The target is PreQ(1) synthase from Halobacteria.

Target sequence, possibly one domain of the protein: MCAESLTDDRREDVLDGFEAPESDANQVYTFNSSELTALCPFDFGGPDYYEFTLRYIPDKMCVESKSLKQYLESFRDVEITGEEIGAEMYDAFDQLLDPKSIYLRLEQARRGGIEETVEYGDRSLSPN

Starting minibinder: MDRKKDVRFTWRLYDPKYPDVELTLTGNPKDFVRVVVYVDEDRDVIVIYLYRDGEKVRVEVPLKPR

The two are predicted to dock like this:
Amino acid sequence: MCAESLTDDRREDVLDGFEAPESDANQVYTFNSSELTALCPFDFGGPDYYEFTLRYIPDKMCVESKSLKQYLESFRDVEITGEEIGAEMYDAFDQLLDPKSIYLRLEQARRGGIEETVEYGDRSLSPN
Amino acid sequence: MDRKKDVRFTWRLYDPKYPDVELTLTGNPKDFVRVVVYVDEDRDVIVIYLYRDGEKVRVEVPLKPR
Repeated sequence: MCAESLTDDRREDVLDGFEAPESDANQVYTFNSSELTALCPFDFGGPDYYEFTLRYIPDKMCVESKSLKQYLESFRDVEITGEEIGAEMYDAFDQLLDPKSIYLRLEQARRGGIEETVEYGDRSLSPN
Repeated sequence: MDRKKDVRFTWRLYDPKYPDVELTLTGNPKDFVRVVVYVDEDRDVIVIYLYRDGEKVRVEVPLKPR
């Protein structure tokens, strides 16, 4: 049972876009956040914490930064895995931005000494 | 468009029983909805479960203790 399905609202509906400024091609927009958290569906009450990275080269649309922050915060009470978050986010950003190029990364330290990184899109945009 | 390229998982193991290990798996996002990874120290393996359309695929990667 999924709390996010109780209303007509989707999490990505909070995202707001604006027209990219007319300018030189190849501007790269970068957003990083340590504020992404959600509930692990396998552990009692335990939050998972993610390092979020979004980089993109806009075509016609950019994402508004306050709305992006709200979107990240919308996961905080959802029982969901990092790969499910990433898949949803990637589709949402693709729909909103239709960018020339996009890269999404979620990083999580897992128990038992395993770190997990999940990457979507054009890895040539990776900040590392 | 490059946006439909594969999803890439990277796991790094930092467990005092084993040498550090890095594993990479690349797949189509539509084929890998959920991934579960853990170490089974009794069997000296990393276990990876890949979930797709109600199916579960189990992969084991052997580990050699220090």

Every structure and binding outcome here comes from prediction, and none has been measured.

Q: Does Arg12Pro give the binder better predicted affinity than the starting design has?

A: No, far poorer predicted affinity. Arg12, in the binder's first strand, makes a backbone-to-backbone hydrogen bond with target Glu115, and the mutant cannot be placed reliably on the target. Proline lacks an amide hydrogen and bends strands, so it probably disrupts this pairing. The starting design remains the current lead.

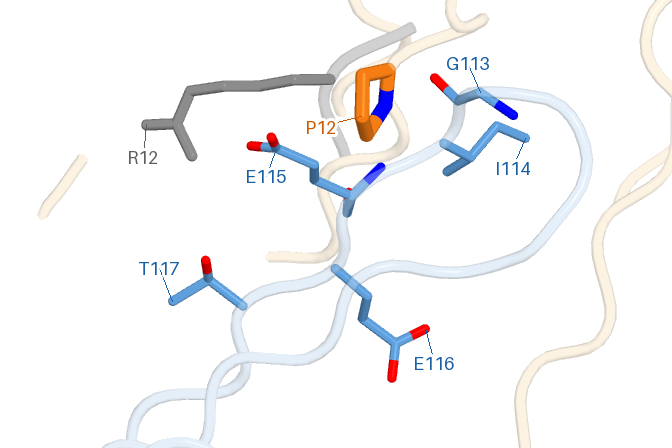
Arg12Pro laid onto the earlier pose, with the old side chain gray, the new one orange, and target Gly113 through Thr117 blue. Only one of the repeated predictions is pictured each time, with dashes for its possible hydrogen bonds; only those that persist from model to model count as bonds in the text.

Q: Is it true, as my colleague thinks, that the Val7Lys mutant is predicted to bind more poorly than the current lead?

A: Yes, far more poorly in the model. Val7, also in the first strand, rests against target Tyr120, and with lysine no convincing complex emerges. A long, charged side chain seems a poor replacement for a compact hydrophobic one beside that ring.

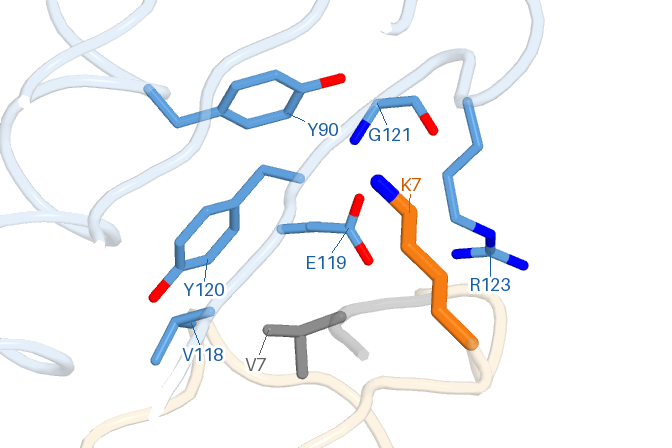
Val7Lys laid onto the earlier pose, near target Tyr90, Val118 and Tyr120.

Q: Is the binder predicted to bind better with Leu13Gln?

A: No, modelled binding is worse. First-strand Leu13 only grazes target Gly112, Gly113 and Ile114, but glutamine holds no consistent contact at all. The binder shifts, and its Val35 loses a backbone hydrogen bond to target Glu83. Leucine may help seat the strand more than its light contacts suggest.

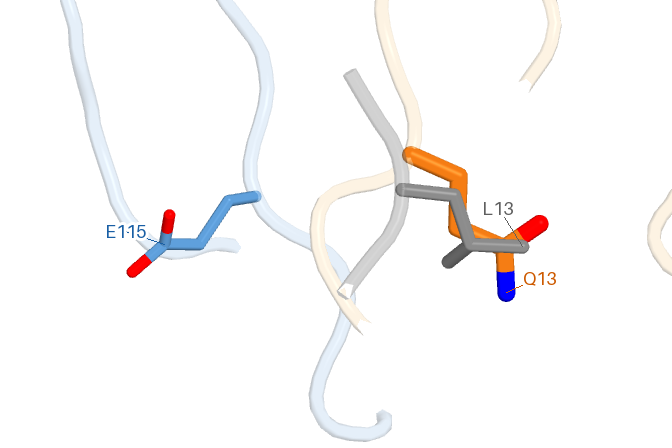
Leu13Gln near target Glu115, with the old binder laid onto the new pose.

Q: Does Arg3Lys improve on the computed affinity of the current lead?

A: No, computed affinity is about equal. Arg3, in the binder's opening loop, forms salt bridges with target Asp94 and Asp98, and lies against target Pro99 while hydrogen bonding to its backbone. Lysine keeps none of this, though binder Lys4 gains a backbone hydrogen bond to target Tyr90, which might compensate. Arg3 stays.

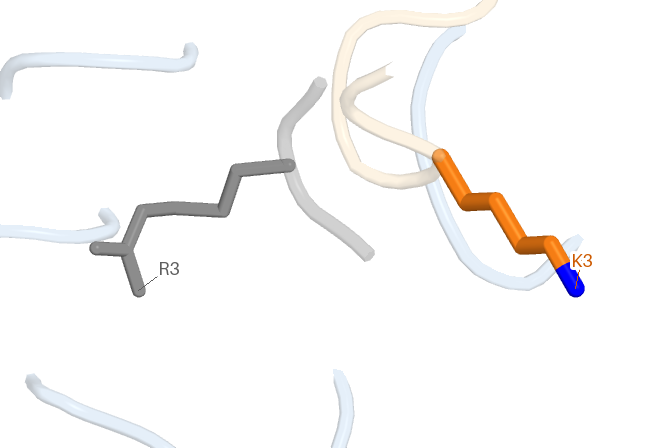
Arg3Lys, with the old binder laid onto the new pose and no target residue close enough to draw.

Q: My colleague expects Phe9Gln to weaken predicted binding. Do you agree?

A: Yes, the prediction is weaker. First-strand Phe9 sits against target Glu83 and Val118. Glutamine keeps both contacts and adds hydrogen bonds to target Glu83 and Glu116, while binder Val33 gains a backbone hydrogen bond to target Thr81. However, the hydrogen bonds from binder Trp11 to target Glu116 and from binder Val35 to target Glu83 disappear. Glutamine may compete with its neighbours for those acids while burying less hydrophobic surface.

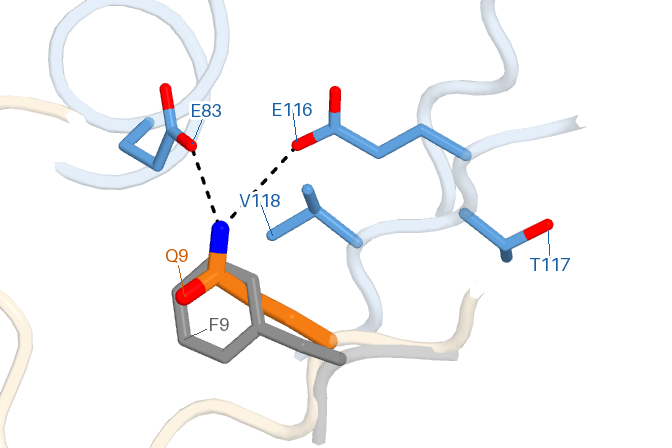
Phe9Gln among target Glu83, Glu116, Thr117 and Val118.

Q: Does the binder bind better in the model with Arg3Pro?

A: No, predicted binding is about the same. Proline gives up the loop's contacts with target Asp94, Asp98 and Pro99, and this time nothing replaces them. The current lead keeps Arg3, but its salt bridges apparently contribute little.

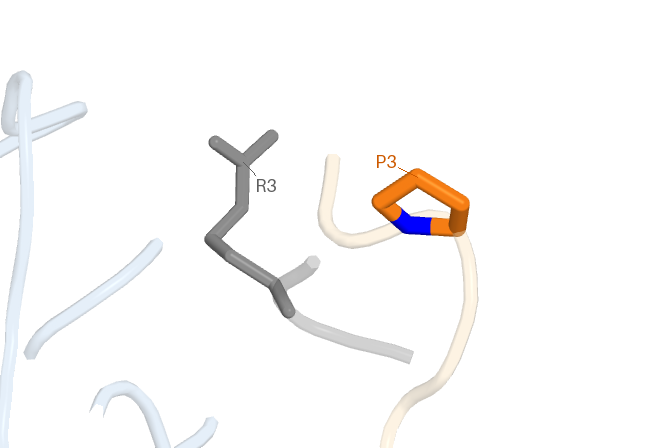
Arg3Pro, with the old binder laid onto the new pose and no target residue within drawing range.

Q: Does Val33Ile bring better predicted affinity than the current lead has?

A: No, about equal. Val33, in the binder's third strand, brushes target Glu83 and Glu84. Isoleucine also reaches target Thr81, just as lightly, so the extra carbon seems to bury little. Valine stays.

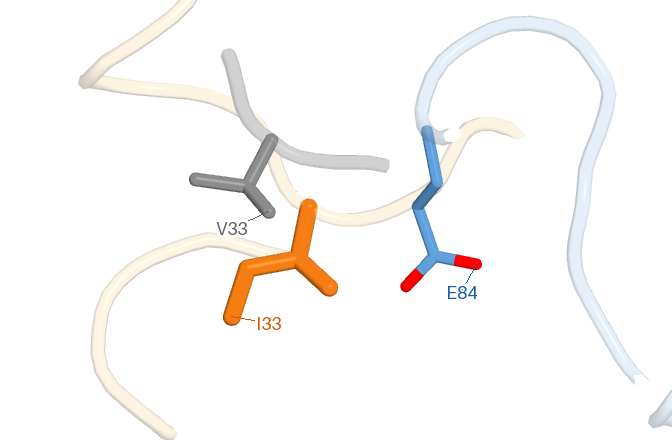
Val33Ile beside target Glu84.

Q: Is my colleague right that the Arg34Lys mutant should bind more poorly in the model?

A: No, modelled binding is comparable. Third-strand Arg34 lies against target Phe42 and Thr81 and forms a salt bridge with target Glu84. Lysine retains only the Phe42 contact. Elsewhere, binder Lys4 gains a backbone hydrogen bond to target Tyr90, and binder Arg8 settles against target Glu119. Either the salt bridge matters little or these gains offset its loss. Arg34 stays.

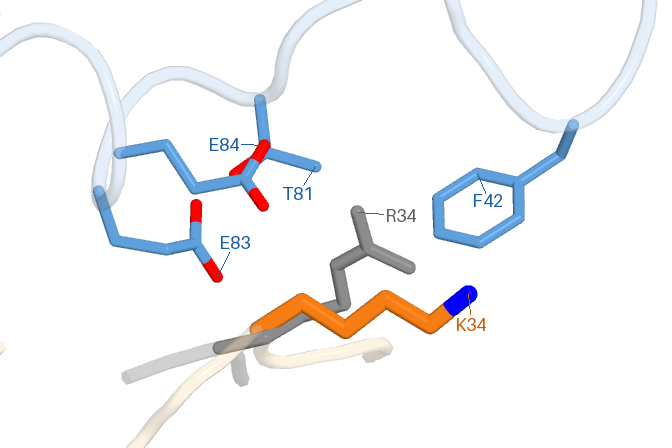
Arg34Lys with target Phe42, Thr81, Glu83 and Glu84.

Q: Is binding predicted to improve with Asp2Ser and Arg8Gln together?

A: No, it is predicted to be far worse, with no dependable binding pose. Asp2, in the opening loop, has no lasting target contact. First-strand Arg8 holds target Glu119 through both backbone pairing and a salt bridge, and touches target Arg123 despite their like charges. That makes Arg8Gln the likelier cause, though this mutant cannot separate the two substitutions.

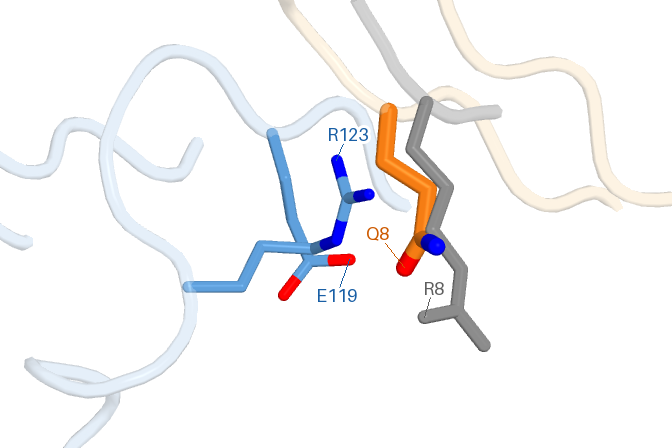
Arg8Gln in the double mutant, laid onto the earlier pose beside target Glu119 and Arg123.

Q: Does Val35Lys raise computed affinity above that of the current lead?

A: No, computed affinity is poorer. Third-strand Val35 makes a backbone hydrogen bond to target Glu83. Lysine keeps it, leans on Glu83 and forms salt bridges with both that residue and target Glu116. Binder Phe9 also gains contact with Glu116, and binder Tyr14 a hydrogen bond to target Glu115. These contacts do not explain the decline; perhaps confining lysine and stripping away its water costs more than the bridges repay.

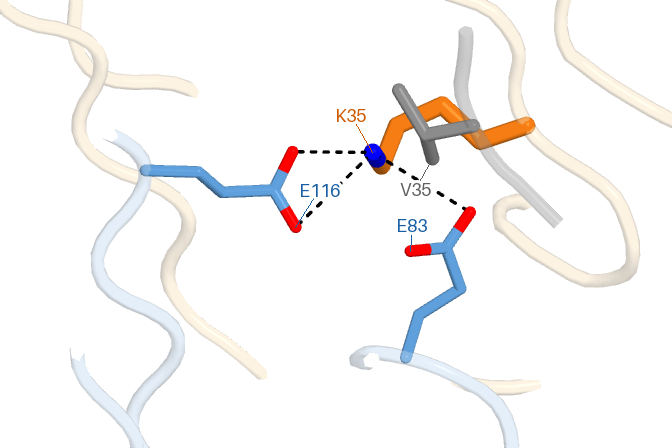
Val35Lys with target Glu83 and Glu116.

Q: My colleague suspects that Lys5Arg lowers predicted affinity. What is your opinion?

A: No, the predictions are comparable. Lys5, in the opening loop, has no regular partner, whereas arginine reaches target Asp91. A salt bridge from a presumably mobile, wet loop may be worth little, and the substitution is not carried forward.

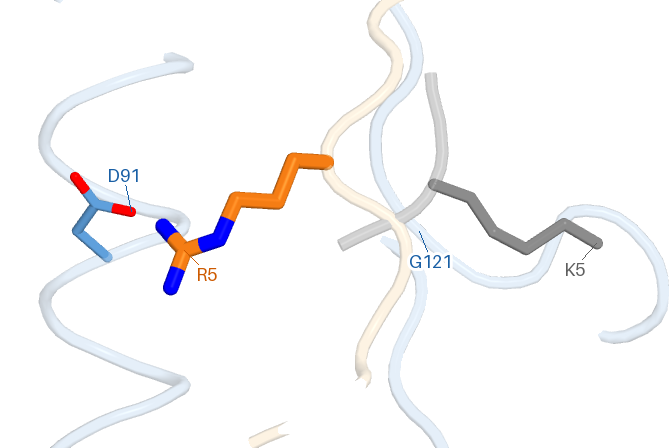
Lys5Arg near target Asp91 and Gly121.

Q: Is the binder expected to bind better with Arg8Gln alone?

A: No, far worse in the prediction, and again no reliable pose is found. This substitution therefore does the damage even without Asp2Ser. Glutamine could still pair through its backbone but cannot form the salt bridge to target Glu119, which suggests that this attraction outweighs any repulsion from target Arg123.

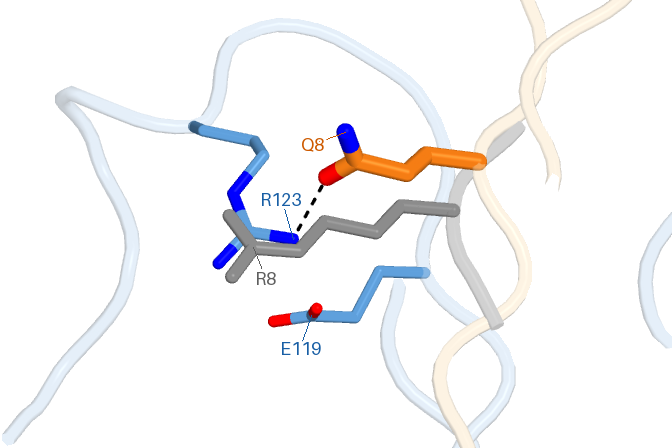
Arg8Gln with target Glu119 and Arg123.

Q: Does Asp15Leu give better modelled affinity than the current lead has?

A: No, modelled affinity is far poorer. Asp15, in the loop after the first strand, only skims target Gly112, yet the mutant has no trustworthy placement. So slight a contact cannot explain this. Aspartate may support the shape of the binder's own loop.

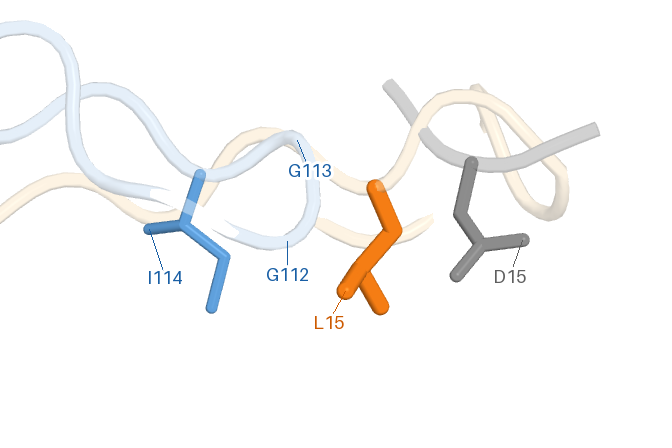
Asp15Leu laid onto the earlier pose, near target Gly112, Gly113 and Ile114.

Q: Is it true, as my colleague thinks, that Phe9Ile with Val35Ser is predicted to bind more poorly?

A: No, it is predicted to bind more strongly, and it becomes the current lead. Where binder Phe9 touches target Glu83 and Val118, Ile9 rests on target Glu116. Binder Ser35 keeps the backbone hydrogen bond to Glu83 and adds side-chain hydrogen bonds to both acids. Binder Val33 gains a backbone hydrogen bond to target Thr81 and contact with target Glu84, while binder Arg34 reaches target Pro41. A small hydroxyl may suit these acids better than a long lysine, with isoleucine keeping position 9 hydrophobic, but neither substitution can be credited alone.

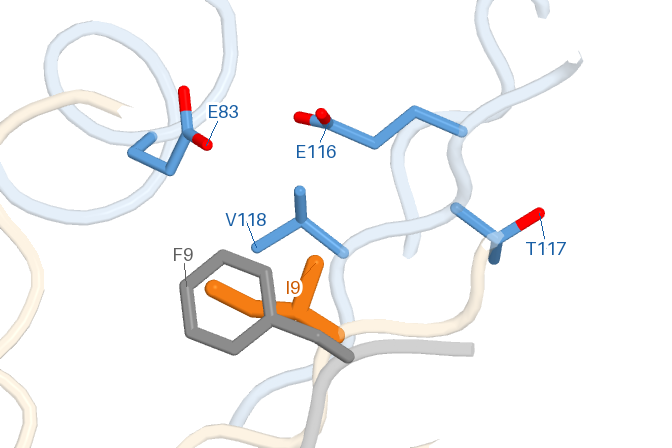
Phe9Ile among target Glu83, Glu116, Thr117 and Val118.

Q: Does predicted binding improve with Arg12Lys?

A: No, it stays about the same. Lysine preserves the backbone pairing with target Glu115, and binder Tyr14 gains a hydrogen bond to that residue. Taken with the proline mutant, this suggests that position 12 works mainly through its backbone. Arg12 stays.

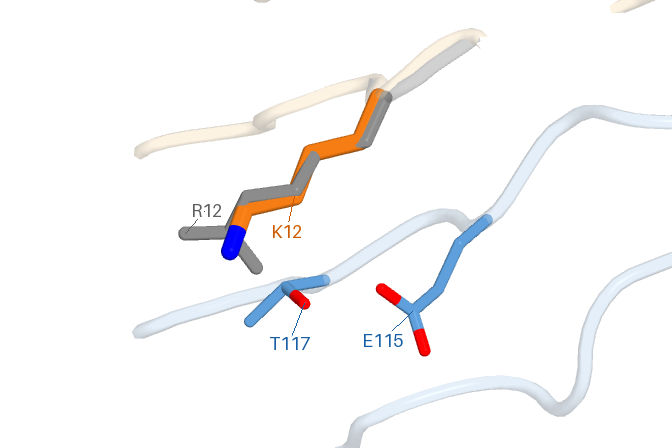
Arg12Lys beside target Glu115 and Thr117.

Q: Does Val36Tyr give better predicted affinity than the current lead has?

A: Yes, better predicted affinity, and the substitution is kept. Both side chains contact target Phe42 from the third strand, but tyrosine probably offers that ring a broader surface. Tyr51, in the binder's fourth strand, now meets Phe42 too, while binder Pro29 eases away from target Tyr120.

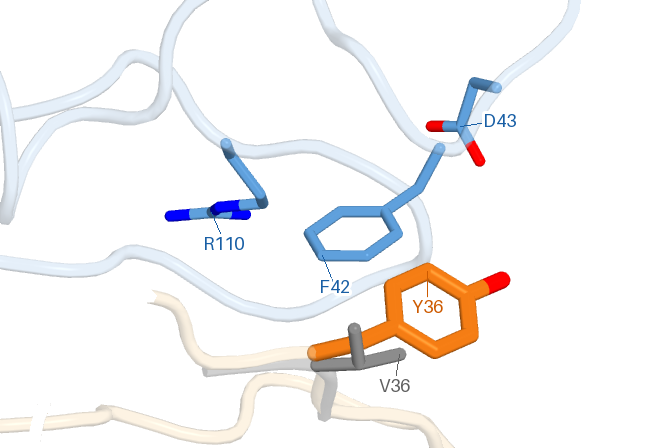
Val36Tyr with target Phe42, Asp43 and Arg110.

Q: My colleague thinks Pro29Arg weakens modelled binding relative to the current lead. Is that so?

A: No, modelled binding is stronger, and the substitution is kept. Pro29, in a binder loop, hardly reaches target Tyr120, whereas arginine lies along target Ala87 and forms a salt bridge with target Asp91. Its length and charge plausibly suit this acidic helix. Binder Lys4 gains a salt bridge to target Asp94 as binder Arg3 lets go of target Asp94 and Asp98. Binder Arg8 and Ile9 also settle against target Glu119 and Val118, respectively.

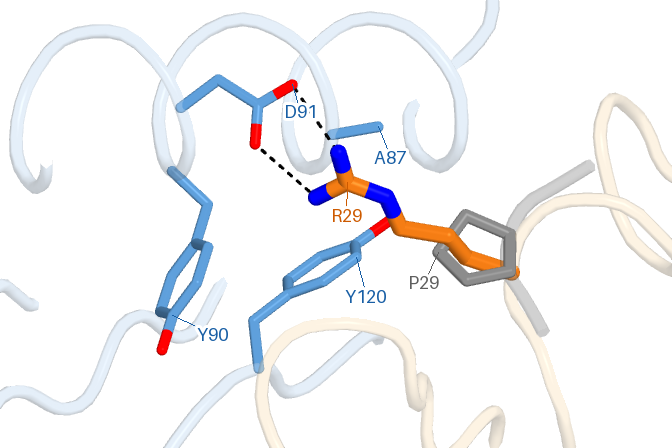
Pro29Arg with target Ala87, Tyr90, Asp91 and Tyr120.

The best design overall carries Phe9Ile, Pro29Arg, Val35Ser and Val36Tyr. It is predicted to bind far better than the starting design, with a confidently modelled interface.

Final sequence: MDRKKDVRITWRLYDPKYPDVELTLTGNRKDFVRSYVYVDEDRDVIVIYLYRDGEKVRVEVPLKPR

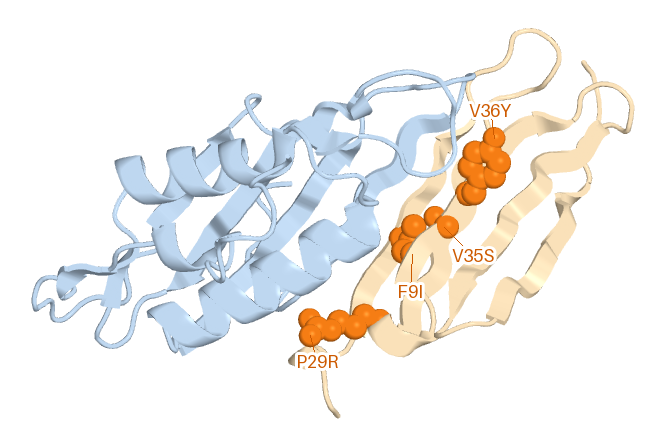
The whole final complex, with the target pale blue, the binder pale orange, and the side chains that differ from the start as orange spheres.

The predictions favor a binder that pairs its backbone with the target's Gly113 to Glu119 stretch, here through binder positions 8, 10, 12 and 14. Along that segment they favor valine at 7 against target Tyr120, arginine at 8 for target Glu119, and hydrophobic side chains at 9 and 13. Position 12 accepts arginine or lysine.

Beyond that strand, they favor an aromatic residue at binder position 36 against target Phe42 and arginine at 29 for target Ala87 and Asp91. Serine at 35 suits target Glu83 and Glu116, at least alongside isoleucine at 9.

The binder substitutions they warn against are proline at 12, lysine at 7 or 35, glutamine at 8, 9 or 13, and leucine at 15. Salt bridges from binder positions 3, 5 and 34 make little difference to predicted binding, so an added charge pair is not in itself a sign of a better design.